# Substitutions in a minibinder against Rhizopus acireductone dioxygenase

Target, the Fe(2+)-requiring acireductone dioxygenase from Rhizopus: MRAYVYDTETKEDQRAPHDTGLEKSEADLAEFGVLYWKVKGDGLDRTEEIARKRGYNHRQTIELSPDAFGSVYEHKLQEFFTEQDMEGEEARYILDGSGYFDVRDHDDTWIRIALSQGDLLILPSGIHYRSTTDEKDFVKAMRLNTI

Starting design, a 78-residue minibinder: SELARRERPIRRSMLSRHARLVRQIKRDLAARGLADDQDEFYDLVWEARKRLYPRYRRRLARARRAWSAATGKDPSSQ

Folding the sequences together gives this model.
Amino acid sequence: MRAYVYDTETKEDQRAPHDTGLEKSEADLAEFGVLYWKVKGDGLDRTEEIARKRGYNHRQTIELSPDAFGSVYEHKLQEFFTEQDMEGEEARYILDGSGYFDVRDHDDTWIRIALSQGDLLILPSGIHYRSTTDEKDFVKAMRLNTI
Amino acid sequence: SELARRERPIRRSMLSRHARLVRQIKRDLAARGLADDQDEFYDLVWEARKRLYPRYRRRLARARRAWSAATGKDPSSQ
């Protein structure tokens, strides 16, 4: 996993890296409530342990790709990239592929988190966020939350 | 928008307070010889967020009501 300040000056597509090179550590992410694990091997068992401890009782698998959405894929990309308020907390485990999850820090700066298979992220209640595939146009994730 | 400008300091205050608590948690764990215990650190960070978020929600609701009273507008339309 890499996290960095999002480059707002480039006019490139949302799926481009937008990489300023200004890195953010796991400890920096924890300061605004974002928790990260790299889950090696059988990542689902560890993911379930973490979720059970936090009471997440709902699971949903989501794929964002042209295969999953067909002709509305580009519309779904725009929809997911619209800034939203995380109403309840939620974990995201990356089952396959890669993508970006952007979060606002305490200075309202976009931080881009680059995720790939085996990455687990907890997004806290009240965080502002958006998401997208990267230029490979494929990510499959499990969402874990409370109904 | 005017509502967003009123809400921004509230959000920043909550996040800044959370960041201070996280740094304190890290120092406290180091003093206990638990600096390398990521699970304990994350549990404490998660618990701290859960305590702070209801306060943030209440402050946000008060600011929205005050703005609505002053402008006659509905926050849900913003």

The site spans a helical stretch of the target around A30 and E31, the L35–W37 strand, the basic residues R46, K53 and R54, the D105–D108 turn and the P124–H128 segment. The binder meets it with helices 1 and 2. Nothing here has been made or tested; all structures and outcomes are computed.

Each variant is built on, and compared with, the best design so far, called the working design. Substitutions are always in the binder.

## Y42→D

Y42, on helix 2, lies against target L35 and W37 and hydrogen-bonds to the Y36 backbone. Should Y42→D be made, recognition of the target is predicted to deteriorate sharply. Aspartate touches W37 and makes a backbone hydrogen bond with target R54, but loses L35 and Y36. It is probably too short and polar to cover this strand.

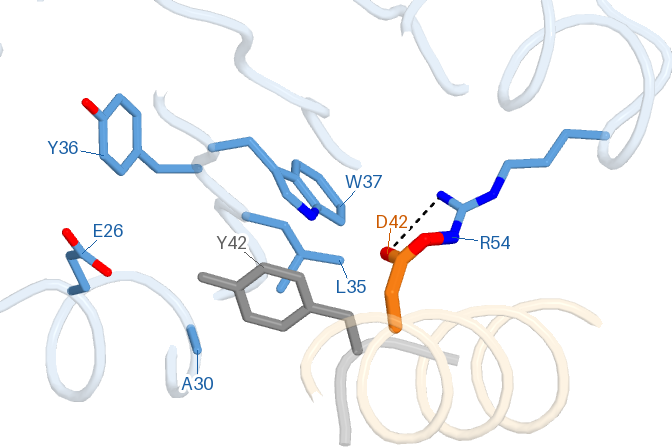
Y42→D near target L35, Y36, W37 and R54, with the old side chain gray, the new one orange and the target's residues blue. Throughout, dashed lines are the polar contacts of just the one model drawn; only those that persist from model to model count as bonds in the text.

## R20→A

R20, on helix 1, has no stable contact with the target. With R20→A, the modelled complex seems about as tightly bound. Alanine makes no contact either, which suggests the position contributes little. R20 stays.

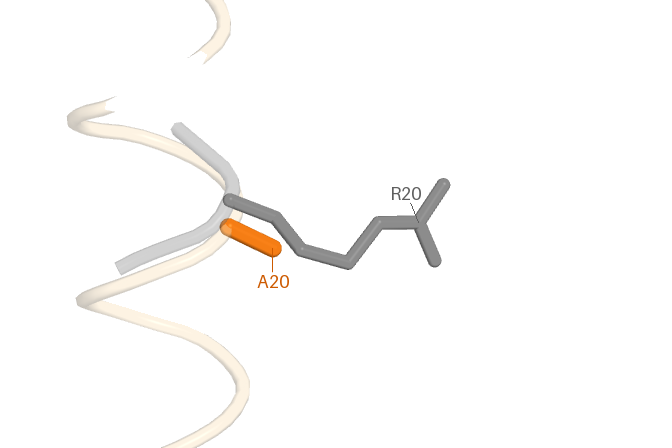
R20→A, with no target residue near enough to draw.

## E47→A

E47, on helix 2, also lacks a lasting target contact. Of the two, the working design and the E47→A variant, the better predicted binder is the variant. A47 remains out of contact, while binder Y53 gains a hydrogen bond to the target's E87 backbone. The benefit looks indirect, perhaps from alanine's preference for helices. E47→A is carried forward.

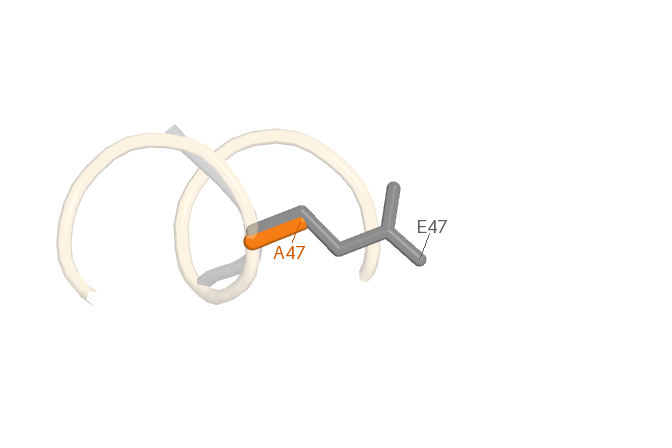
E47→A, with no target residue within drawing range.

## H18→F

In the working design, H18 on helix 1 only grazes target A30–G33. Following H18→F, the binder is expected to bind about as tightly as before. Phenylalanine settles against target E31, F32 and G33, but binder V45 loses L35 and Y53 loses its E87 bond. Gains and losses may cancel, and H18 stays.

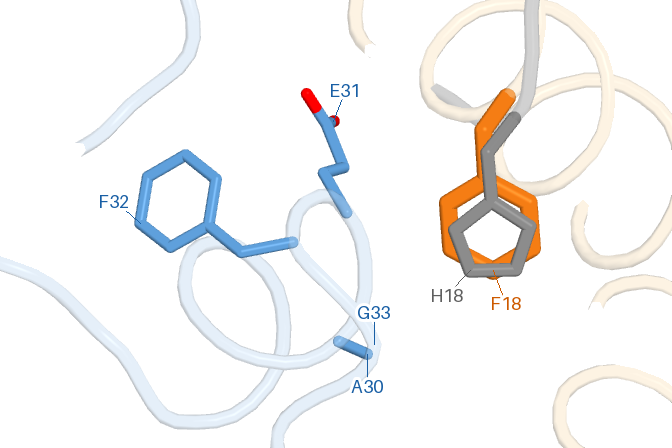
H18→F beside target A30, E31, F32 and G33.

## Y53→F

Y53, on helix 2, rests on target S125 and G126 and hydrogen-bonds to the E87 backbone. Should Y53→F be made, predicted recognition deteriorates. Phenylalanine keeps only the S125 contact. The hydroxyl probably helps seat the ring and extend its reach.

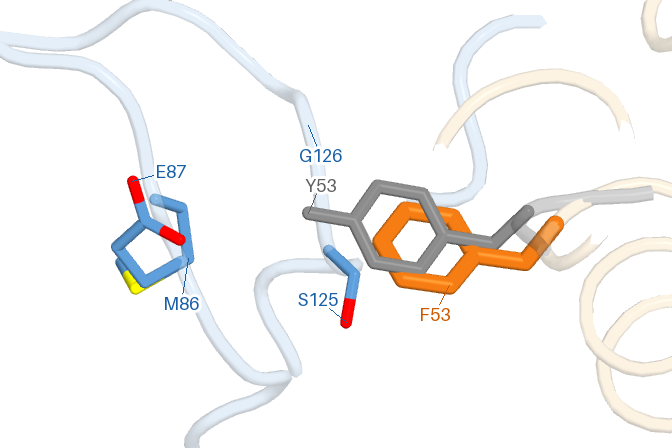
Y53→F near target E87, S125 and G126.

## Y42→M

Tyrosine here covers target L35 and W37 while bonding to the Y36 backbone. With Y42→M, the modelled complex seems far more loosely bound. Methionine still touches L35 and W37, but its position loses the Y36 bond, and binder W46 and R49 lose contacts too. Hydrophobic contact alone appears insufficient.

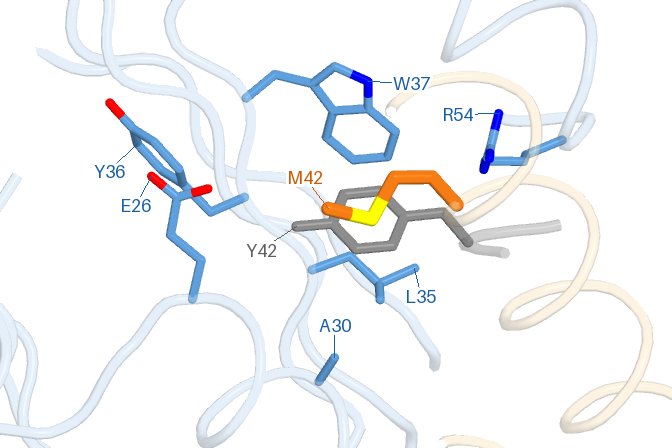
Y42→M beside target L35, Y36 and W37.

## V22→P

V22, on helix 1, sits against target A30 and E31. Between the working design and the V22→P variant, the better predicted binder is the working design, by a wide margin. The variant cannot be placed reliably on the target. Proline lacks a backbone amide hydrogen and likely distorts the helix where it meets the site.

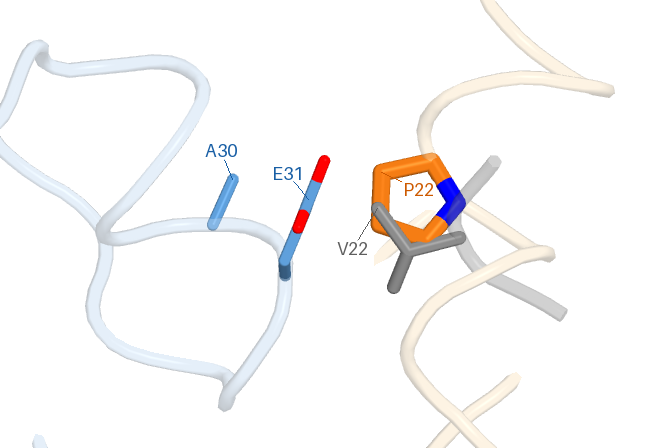
V22→P beside target A30 and E31.

## R11→Q

R11, on helix 1, forms a salt bridge with target D108 and leans on H128. Following R11→Q, the binder is predicted to bind much less tightly. Glutamine just brushes H128, and binder R8 no longer packs against D108. This acidic turn seems to need arginine's charge and length.

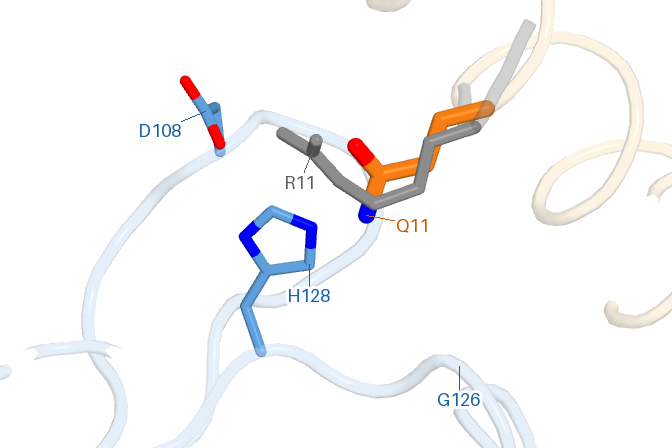
R11→Q near target D108, G126 and H128.

## R23→L

R23, on helix 1, lies along target E31 and pairs with its charge. Should R23→L be made, recognition is expected to deteriorate severely. No dependable binding pose emerges. Leucine cannot form the salt bridge, which may be what anchors this end of the helix.

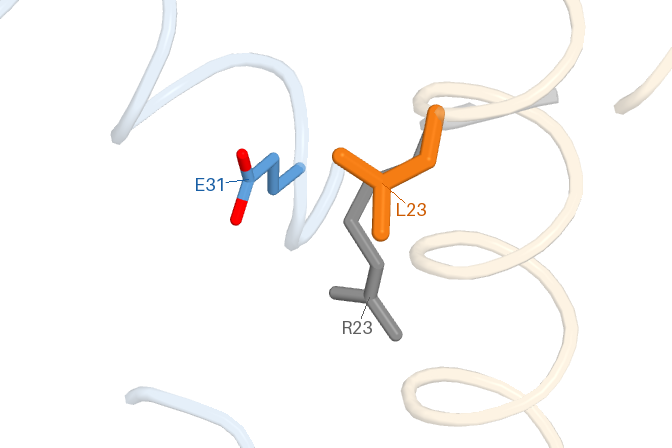
R23→L beside target E31.

## R49→I

R49, on helix 2, contacts target P124 and hydrogen-bonds to the backbones of F32 and S125. With R49→I, the computed complex seems much more loosely bound. Isoleucine touches G33 and P124 but makes neither bond, and new contacts from binder L15 and H18 do not compensate. A short, nonpolar side chain probably leaves the target backbone without a partner.

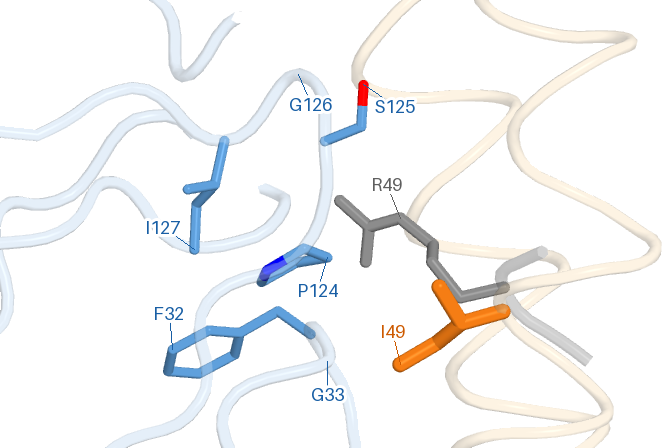
R49→I near target F32, G33, P124 and S125.

## Y42→E

Y42 combines packing on target L35 and W37 with its bond to Y36. Of the working design and the Y42→E variant, the working design is by far the better predicted binder. Glutamate keeps the packing and hydrogen-bonds to W37, yet misses Y36. Aspartate and methionine miss it too, so the strand seems to favor tyrosine's pairing of a broad ring with that backbone bond.

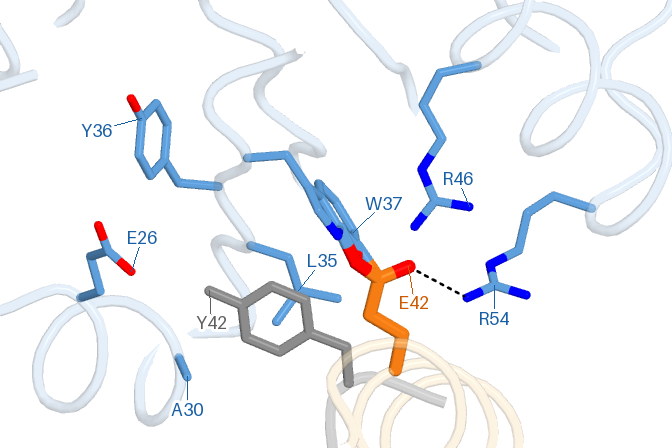
Y42→E beside target L35, Y36 and W37.

## R49→Y

Arginine at 49 bridges the target's F32 and S125 backbones beside P124. Following R49→Y, the binder is predicted to bind more tightly. Tyrosine packs against G33 and P124 and retains the S125 bond. Binder H18 gains contacts with A30 and E31, while Y53 gives up its E87 bond. Tyrosine likely succeeds by packing as isoleucine does while still reaching S125. R49→Y joins E47→A in the working design.

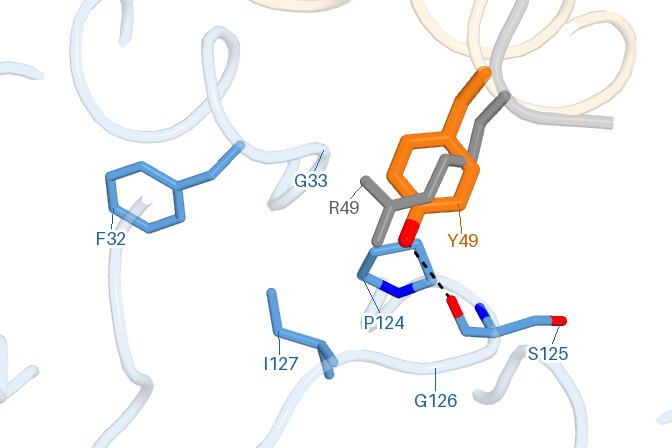
R49→Y near target F32, G33, P124 and S125.

## Y49→S

Y49 now lies over target G33 and P124 and bonds to the S125 backbone. Should Y49→S be made, predicted recognition deteriorates. Serine only skims G33, and binder Y53 picks up contacts with F32 and P124 without making up the loss. A hydroxyl apparently helps only on a side chain long enough to deliver it.

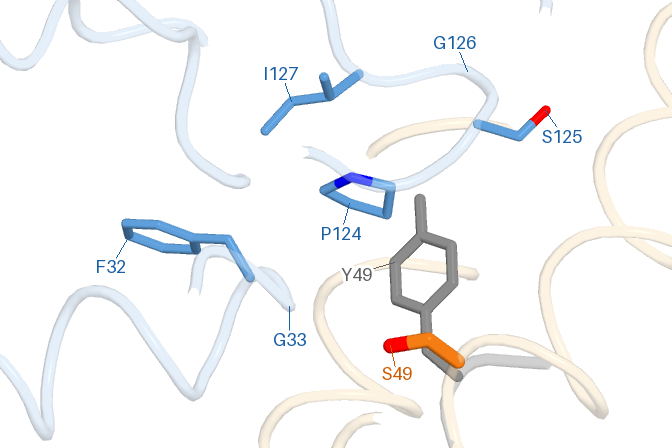
Y49→S near target G33, P124 and S125.

## D43→N

D43, on helix 2, forms salt bridges with target K53 and R54. With D43→N, the modelled complex seems about as tightly bound. Asparagine trades these for a hydrogen bond to R54, so a neutral polar group may suffice. D43 stays.

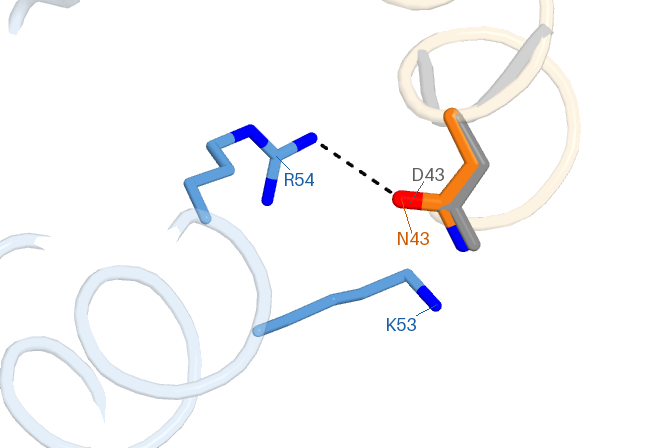
D43→N beside target K53 and R54.

## S16→T

S16, on helix 1, makes only glancing contact with target H106. Of the two, the working design and the S16→T variant, neither is clearly the better predicted binder. Threonine touches H106 just as lightly, so its extra methyl seems to find nothing to fill. S16 stays.

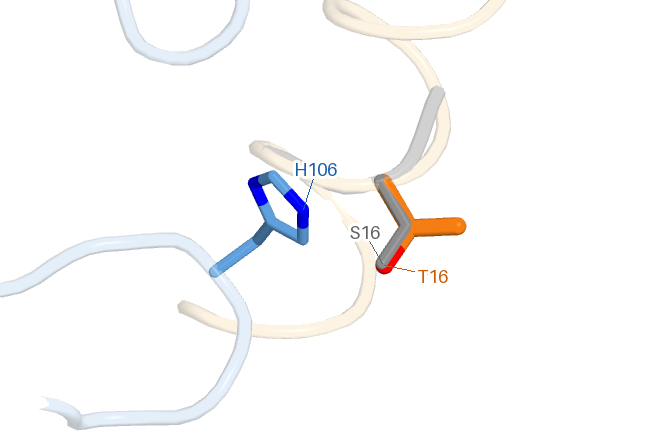
S16→T near target H106.

## K50→L

K50, on helix 2, forms a salt bridge with target E89 in the working design. Following K50→L, the binder is expected to bind far less tightly. Leucine finds no lasting contact, and binder D43 loses its bridge to R54. The charge pair with E89 probably helps hold helix 2 in place.

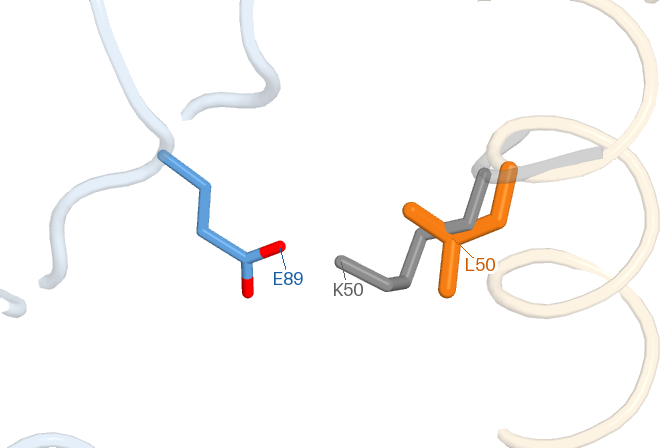
K50→L near target E89.

## Y53→H

Y53 at this stage rests on target S125 and G126, without the E87 bond. Should Y53→H be made, recognition is predicted to deteriorate. Histidine touches and hydrogen-bonds to S125 but, like phenylalanine, loses G126. That shared loss suggests tyrosine's full reach matters more than the E87 bond.

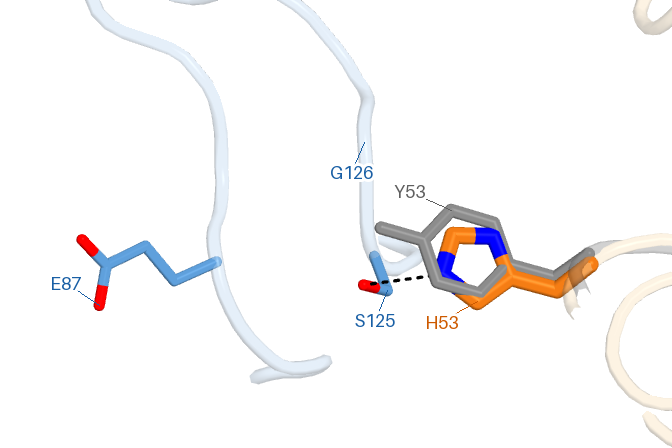
Y53→H near target E87, S125 and G126.

## The final design

The best design overall carries E47→A + R49→Y. It is predicted to bind far better than the starting design, and its interface is modelled with confidence.

Final sequence: SELARRERPIRRSMLSRHARLVRQIKRDLAARGLADDQDEFYDLVWAAYKRLYPRYRRRLARARRAWSAATGKDPSSQ

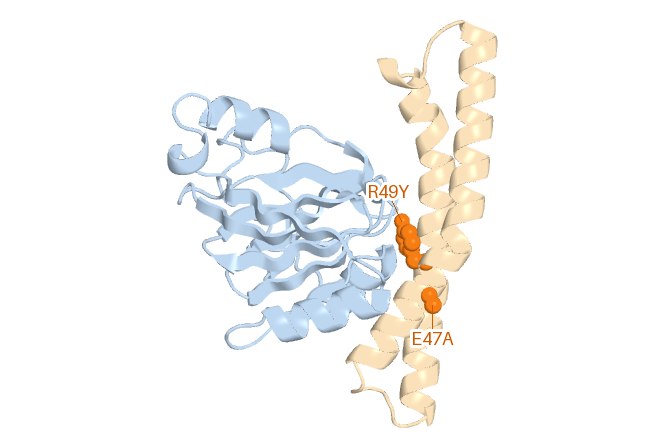
The final complex, with the target pale blue, the binder pale orange and the side chains that differ from the start as orange spheres.

## What this target wants from a binder

The predictions favor tyrosines on helix 2: Y42 over the target's L35–W37 strand, Y49 over G33 and P124 with a bond to S125, and Y53 across S125 and G126. They also favor long, positive side chains opposite the target's acids, with R11 facing D108, R23 facing E31 and K50 facing E89. Away from the contacts, alanine is preferred to glutamate at binder position 47.

Binder positions 16, 18, 20 and 43 tolerate the substitutions tried. R8, R12, L15, D39, F41, V45 and W46 also contact the target, but their requirements are untested.

The predictions disfavor neutral replacements at binder positions 11, 23 and 50, proline at 22, and smaller side chains in place of the tyrosines, even those that keep part of the packing or offer a different hydrogen bond.